# Exploring an antibody interface with a SPOR domain

The starting design is an antibody Fv whose heavy chain (HC) and light chain (LC) both rest against the target, a SPOR domain-containing protein from Paracoccaceae.

Starting design: VH: EVQLVESGGGLVQPGGSLRLSCAASGFTISSYDMHWVRQATGKGLEWVSGIDTDGYRQYPDSVKGRFTISRENAKNSLYLQMNSLRAGDTAVYYCARLTPPGIDGAREMAVWGQGTTVTVSS VL: DIQMTQSPSTLSASVGDRVTITCRASQSVLENLAWYQQKPGKAPKLLIYKITNLHSGVPSRFSGSGSGTEFTLTISSLQPDDFATYYCKQKFKITTFGQGTKVEIK

Target: MQIGIFSVEANANRAVDTLKKAGVTASARKETTQGKTWWSVTATGPAPRDALLAKVKGLGFTDAYLIR

Predicted structure:
């Protein structure tokens, strides 16, 4: 599940910490595209994927979406 | 030639119901996040609903429990069912299509309709 | 809920002026802050997304900045087409617009 893409590492880390505190496994990955650095935050969890997405959006990550 | 056309606005009494429609052309409505935004005369923008590509629906507290967003893929249309209408719901209602996420992951309202007017009056 | 407060509410300016509009959030928002332009009788138009990125076709005289709870839209040299109302918008948890800033001709 894609949570968000962040331009500042501290914001990506805050997103990961918010997800952890809510019991959601999350990680941030640094990427460089077109000379600009981004941090991609992704998450997984034990719940059914629709319920996990609703939880993640309720935590504030409104652009979150499911990936295959 | 992407286009959104709202319809279904009109005059309704307080406590009444109304269903707004938004007809999409030039794209498949189920492939995009879609929102409703309203604006009272001389006032600012107020977001009133969204539905994402995964079917997750969102509402602010001001309309939660009274408004329902939905889409009908066969008709390529978005709807807003409005129940228990109040004078404060009087506004122009826009539908909007959000951008697909690029490399930055952002989704923002880049395609808008022209709006449909809802008037709630005794 | 997160409240977005814009300042000023109305701004009078001349063509060629540098215009700055401020948006304050009642609590920290992440990076999903956008700016919209609206002219009377028309639907809003997306200007800036993710604080600093210009939407396709937006002139380079527009720029965005900020972080945390305070964000700024700047028009480096105001043009006649720029007299409009500007809204900031955030989408942490729910979507919230600022109350708007009207830019008028002086």
């Amino acid at each position: 599940m894609q949570i968000g893409i962040f331009s500042v590492e501290a914001n990506a880390n805050r997103a990961v910490d918010t997800l952890k505190k809510a019991g959601v496994t999350a990680s941030a990955r640094k990427e460089t595209t077109q000379g600009k650095t981004w941090w991609s935050v992704t998450a997984t969890g034990p719940a059914p994927r629709d319920a996990l997405l609703a939880k993640v959006k309720g935590l504030g990550f409104t652009d979150a979406y499911l990936i295959r | 030639e992407v286009q959104l056309v709202e319809s279904g606005g009109g005059l309704v009494q307080p406590g009444g119901s109304l269903r707004l429609s938004c007809a999409a052309s030039g794209f498949t409505i189920s492939s995009y996040d879609m929102h409703w935004v309203r604006q009272a005369t001389g006032k600012g923008l107020e977001w009133v609903s969204g539905i994402d590509t995964d079917g997750y629906r969102q509402y602010p507290d001001s309309v939660k429990g009274r408004f329902t967003i939905s889409r009908e893929n066969a008709k390529n249309s978005l709807y807003l069912q409005m129940n228990s209408l109040r004078a404060g719901d009087t506004a122009v209602y826009y539908c909007a299509r959000l951008t697909p996420p690029g490399i930055d992951g952002a989704r923002e309202m880049a395609v808008w309709g022209q709006g449909t007017t809802v008037t709630v009056s005794s | 809920d997160i409240q977005m407060t814009q300042s000023p509410s109305t701004l009078s300016a001349s063509v060629g002026d540098r215009v700055t509009i401020t948006c304050r959030a009642s609590q920290s928002v992440l990076e999903n802050l956008a700016w919209y332009q609206q002219k009377p009788g028309k639907a809003p138009k997306l200007l800036i997304y993710k604080i600093t990125n210009l939407h396709s076709g937006v002139p380079s005289r527009f720029s965005g900045s900020g972080s945390g709870t305070e964000f700024t839209l700047t028009i480096s040299s105001l043009q006649p087409d720029d007299f409009a109302t500007y809204y900031c918008k955030q989408k942490f948890k729910i979507t919230t617009f600022g109350q708007g800033t009207k830019v008028e001709i002086k």

Numbering runs sequentially along each chain, not by an antibody scheme. HC Asp52 and Tyr56 meet the target's helical Lys57, while HC Arg107 and LC Lys91 pair with its loop residue Asp63. LC Leu30 and Glu31 lie against target Phe6.

Nothing here has been made or tested; all structures and binding effects are predictions. Each design modifies the best so far, called the template.

## 1. HC Ile103

True or false: tyrosine in place of HC Ile103 leaves predicted binding about equal?

Result: True, so isoleucine stays. Contact shifts from target Thr33 to Trp38, apparently an even trade.

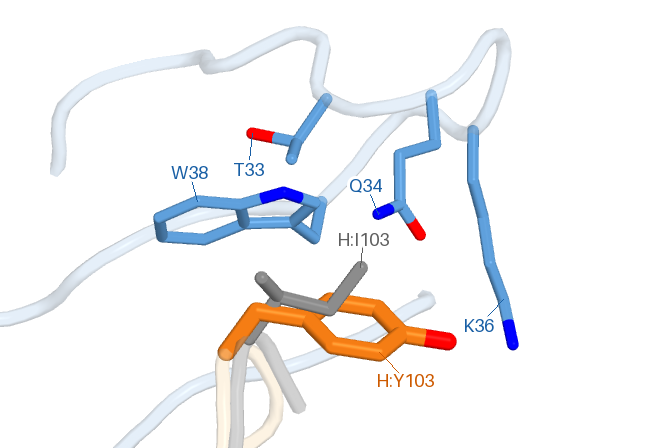
Tyrosine (orange) replacing HC Ile103 (gray), with target Thr33 and Trp38 (blue). Each close-up shows one of several predicted models, with close polar atoms joined by dashes; the text goes by what most predictions agree on, which may be fewer bonds.

## 2. LC Lys93

Suppose asparagine stands in place of LC Lys93. Is predicted binding poorer?

Result: No, about as good, and the template stands. The hydrogen bond to target Gly60 survives. It joins two backbones, which may explain why the side chain can change.

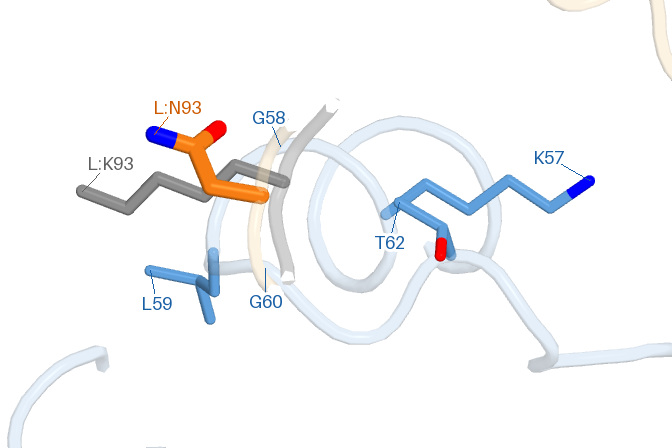
Asparagine replacing LC Lys93, with target Gly60 and Thr62.

## 3. LC Leu30 and Phe92

Should lysine in place of LC Leu30, with isoleucine in place of LC Phe92, raise or lower affinity?

Result: It is expected to fall sharply. The original residues touch target Phe6 and Gly60, respectively, and the variant cannot be placed reliably. Charge beside Phe6 may be costly, but neither replacement is isolated.

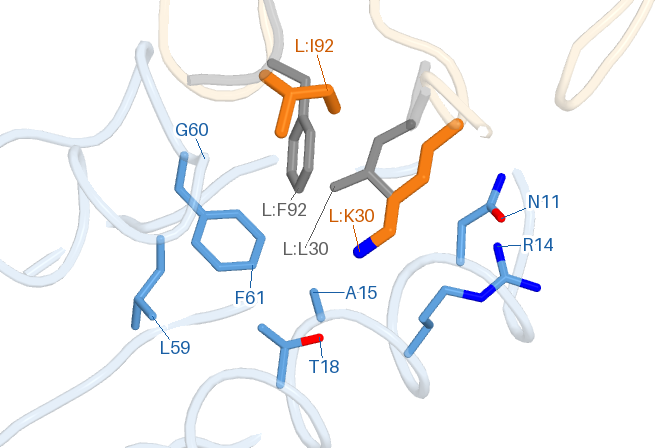
LC Lys30 and Ile92 overlaid on the template's pose, with target Arg14, Gly60 and Phe61.

## 4. HC Ala106

Might leucine in place of HC Ala106 weaken binding?

Result: It is predicted to strengthen it, and this becomes the template. Alanine grazes target Asp63, while leucine finds no lasting contact. Elsewhere, LC Glu31 gains packing against target Val8, and LC Asn53 hydrogen-bonds to target Lys36, so the benefit may be indirect.

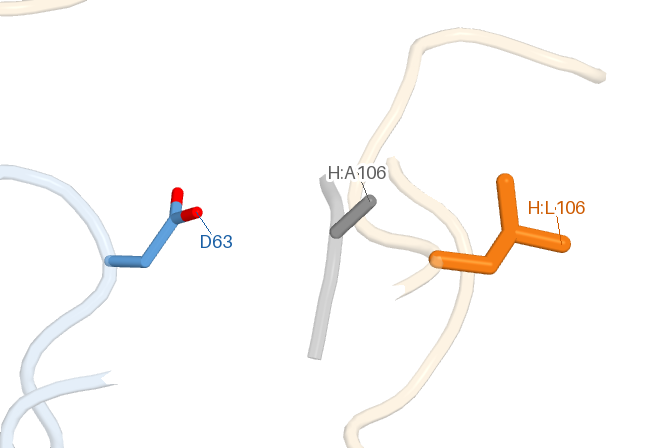
Leucine replacing HC Ala106, with target Asp63.

## 5. HC Asp52 and Gly102

True or false: threonine in place of HC Asp52, with proline in place of HC Gly102, leaves binding about equal?

Result: False; predicted binding is worse, with an uncertain pose. Threonine cannot reproduce aspartate's salt bridge to target Lys57, and proline may constrain the loop where glycine brushes target Ile5. Either could be responsible.

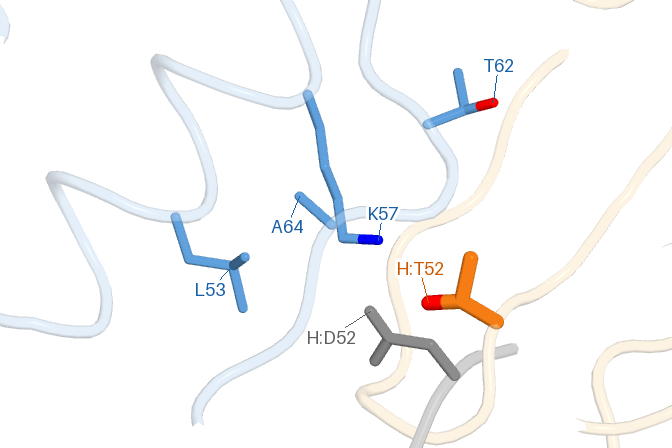
Threonine replacing HC Asp52, with target Lys57 and Thr62.

## 6. HC Leu98 and Gly105

Suppose methionine stands in place of HC Leu98, and glutamine in place of HC Gly105. Is binding poorer?

Result: Yes, it is modelled as poorer. Position 98 still lacks a stable target contact, and 105 still skims target Ile5 and Trp38. Mixed gains and losses elsewhere offer no clear explanation.

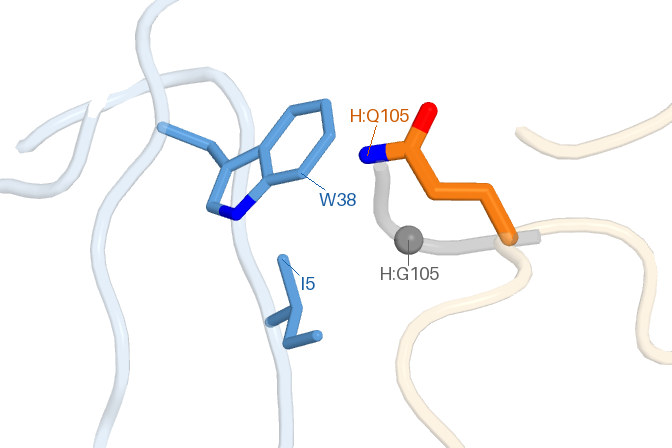
Glutamine replacing HC Gly105, with target Ile5 and Trp38.

## 7. HC Tyr56 and Pro101

Should lysine in place of HC Tyr56, with alanine in place of HC Pro101, enhance or reduce affinity?

Result: A large reduction is expected, and no dependable pose emerges. In the template, tyrosine covers target Ala54 and Lys57, and proline meets target Tyr65. Lost packing or repulsion between lysines could contribute.

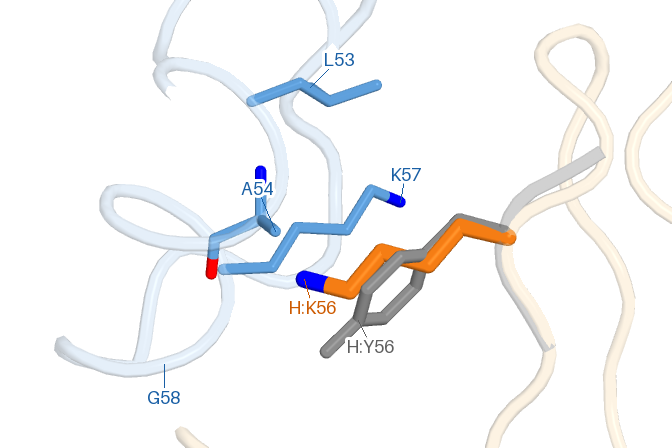
Lysine replacing HC Tyr56, overlaid on the template's pose, with target Ala54 and Lys57.

## 8. HC Asp54 and LC Glu31

Might tyrosine in place of HC Asp54, with threonine in place of LC Glu31, weaken binding?

Result: Yes, predicted binding is far weaker, and the pose is unresolved. The template's Asp54 touches target Leu53 and Leu66 and pairs with Arg68. Its Glu31 hydrogen-bonds to target Ser7, Asn11 and the backbone of Ser7 and Val8. Threonine is probably too short for that network, though either replacement could hurt.

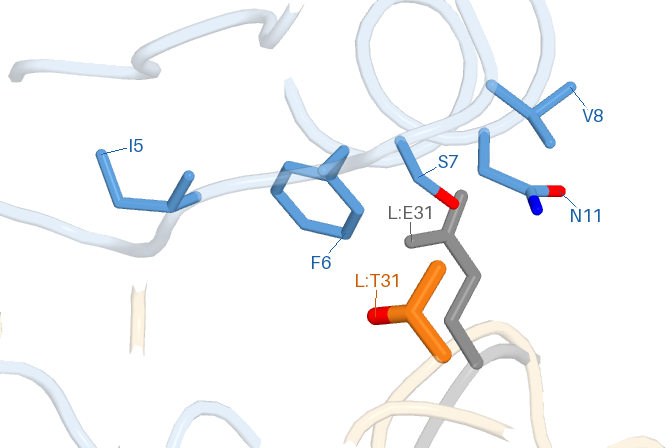
Threonine replacing LC Glu31, overlaid on the template's pose, with target Ser7, Val8 and Asn11.

## 9. HC Ile103

True or false: with HC Leu106 present, tyrosine in place of HC Ile103 leaves predicted binding about equal?

Result: True, and isoleucine remains. Tyrosine keeps the contact with target Thr33 and adds a hydrogen bond to Gln34, perhaps only repaying the cost of displacing water.

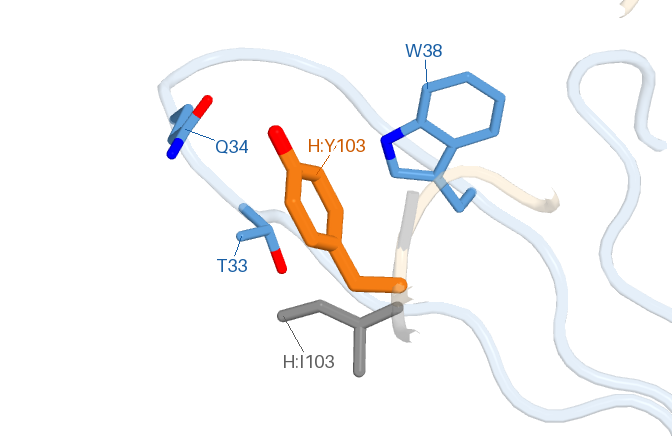
Tyrosine replacing HC Ile103, with target Thr33 and Gln34.

## 10. LC Asn32

Suppose tyrosine stands in place of LC Asn32. Is binding poorer?

Result: No, it is predicted to improve, giving a new template. Asparagine makes no persistent contact, whereas tyrosine nestles against target Phe6 and Phe61. Covering these hydrophobic rings with another ring plausibly explains the gain. HC contacts also shift: Asp54 leaves target Leu66 and pairs with Lys57, while HC Leu106 reaches target Asp63.

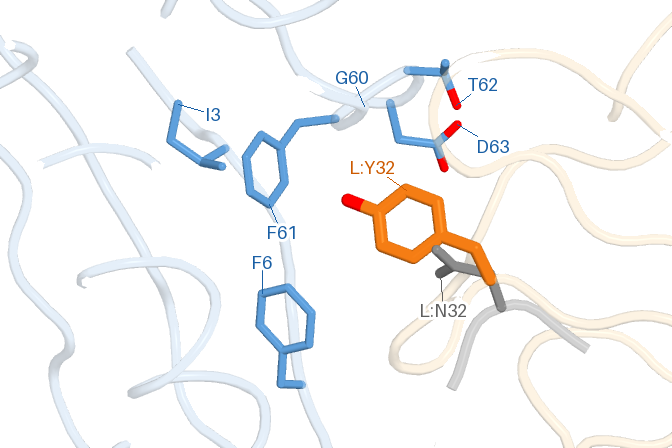
Tyrosine replacing LC Asn32, with target Phe6 and Phe61.

## 11. LC Leu30

Should aspartate in place of LC Leu30 raise or lower affinity?

Result: A steep drop is expected. Leucine rests against target Phe6 and Arg14, while the variant has no trustworthy pose. Nonpolar packing seems to matter more here than an opposite charge near the arginine.

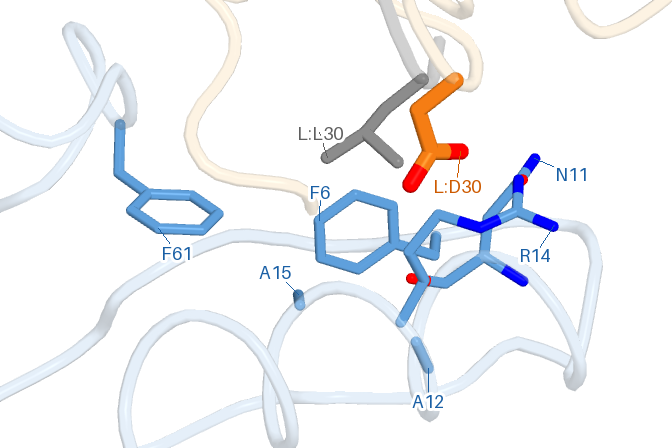
Aspartate replacing LC Leu30, overlaid on the template's pose, with target Phe6 and Arg14.

## 12. LC Phe92

Might tyrosine in place of LC Phe92 weaken binding?

Result: Yes, computed binding is weaker. Both rings lie against target Gly60 and Phe61, so the contacts do not explain it. The added hydroxyl may be awkward to accommodate.

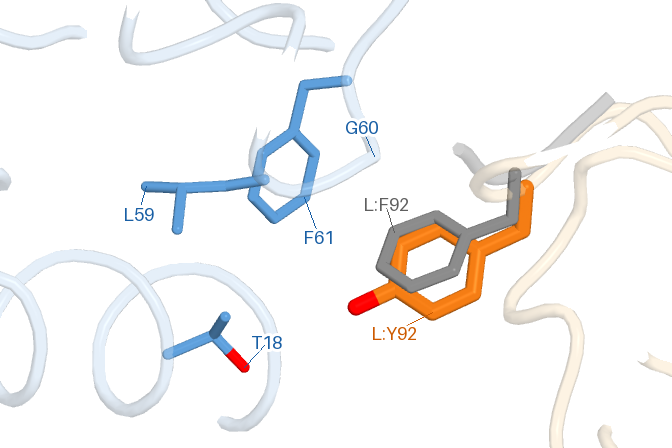
Tyrosine replacing LC Phe92, with target Gly60 and Phe61.

## 13. HC Asp52

True or false: glutamate in place of HC Asp52 leaves binding about equal?

Result: False; predicted binding is far worse. The salt bridge to target Lys57 persists, but HC Asp54, Tyr56 and Leu106 lose their packing against target Leu53, Ala54 and Asp63, respectively. The longer acid may push its neighbours out of position.

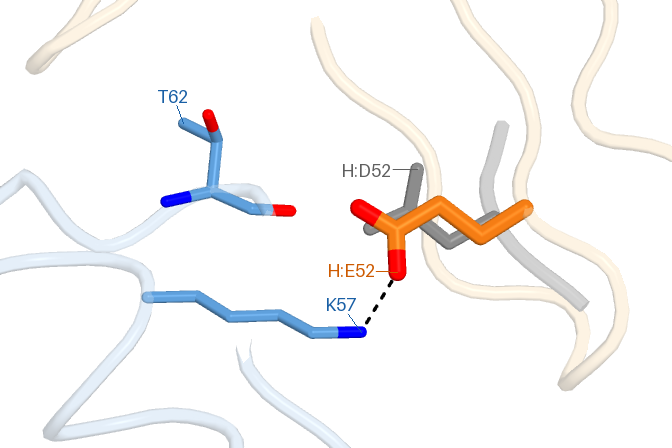
Glutamate replacing HC Asp52, with target Lys57 and Thr62.

## 14. HC Asp52 and Leu106

Suppose asparagine stands in place of HC Asp52, and arginine in place of HC Leu106. Is binding poorer?

Result: Yes, it is modelled as much poorer. Target Lys57 loses its salt bridges to HC positions 52 and 54, and arginine fails to keep leucine's contact with target Asp63, despite their opposite charges. Either replacement may drive the decline.

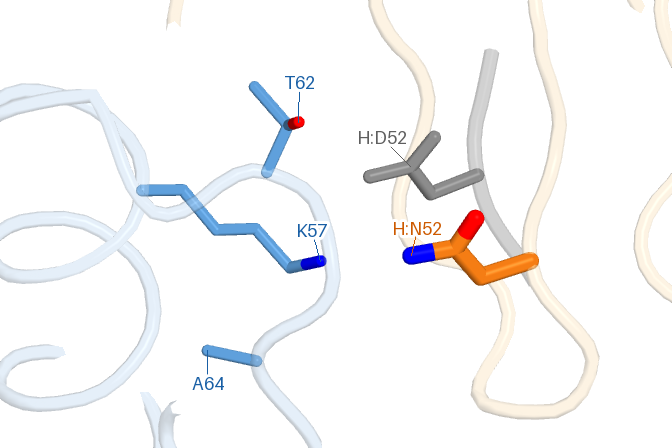
Asparagine replacing HC Asp52, with target Lys57 and Thr62.

## 15. HC Gln58 and Ile103

Should arginine in place of HC Gln58, with tyrosine in place of HC Ile103, enhance or reduce affinity?

Result: Enhancement is expected, and both enter the template. Where glutamine only grazes target Thr62, the longer arginine leans on it and hydrogen-bonds to its backbone. Position 103 trades target Trp38 for packing and a hydrogen bond with Gln34. Tyrosine alone is neutral on earlier templates, but arginine is never tried alone, so the gain belongs to the pair.

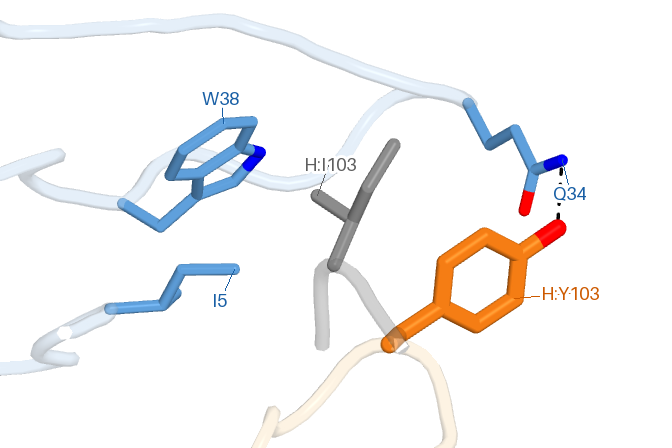
Tyrosine replacing HC Ile103, with target Gln34 and Trp38.

## 16. LC Leu30

Might asparagine in place of LC Leu30 weaken binding?

Result: Yes, predicted binding is much weaker. Asparagine gives up target Phe6 and Arg14 and merely brushes Asn11, while LC Tyr32 also loses Phe6. Even an uncharged polar residue seems unsuited here.

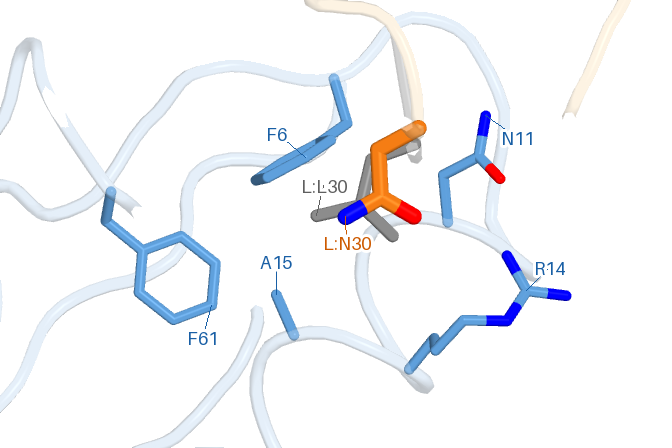
Asparagine replacing LC Leu30, with target Phe6, Asn11 and Arg14.

## What this target wants

Design 15 is the overall best, predicted to bind far better than the start, with a confidently modelled interface. It carries HC Arg58, Tyr103 and Leu106, plus LC Tyr32.

Final design: VH: EVQLVESGGGLVQPGGSLRLSCAASGFTISSYDMHWVRQATGKGLEWVSGIDTDGYRRYPDSVKGRFTISRENAKNSLYLQMNSLRAGDTAVYYCARLTPPGYDGLREMAVWGQGTTVTVSS VL: DIQMTQSPSTLSASVGDRVTITCRASQSVLEYLAWYQQKPGKAPKLLIYKITNLHSGVPSRFSGSGSGTEFTLTISSLQPDDFATYYCKQKFKITTFGQGTKVEIK

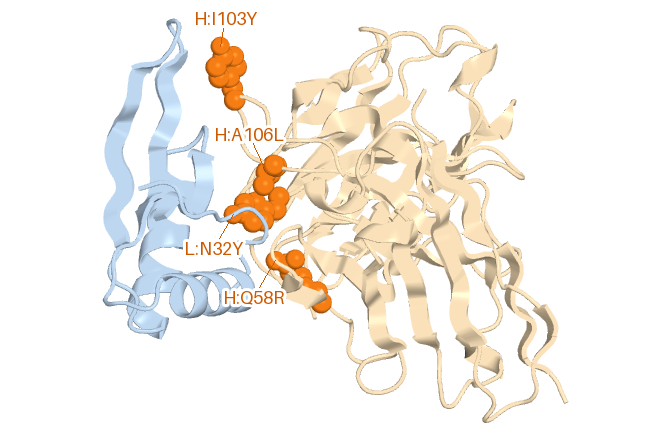
The final complex, with the target pale blue, the binder pale orange and replaced side chains as orange spheres.

The predictions favor hydrophobic and aromatic cover over target Phe6 and Phe61, supplied by LC Leu30, Tyr32 and Phe92, with LC Glu31 hydrogen-bonding alongside. At target Lys57, they favor a short acid at HC 52, accompanied by HC Asp54 and Tyr56. Long, basic side chains serve target Thr62 and Asp63: HC Arg58, HC Arg107 and LC Lys91. Leucine is preferred to alanine at HC 106, while HC 103 and LC 93 tolerate the alternatives tried.

The predictions discourage polar or charged residues at LC 30, a hydroxyl on LC Phe92, and a longer acid at HC 52, where keeping the salt bridge is not enough.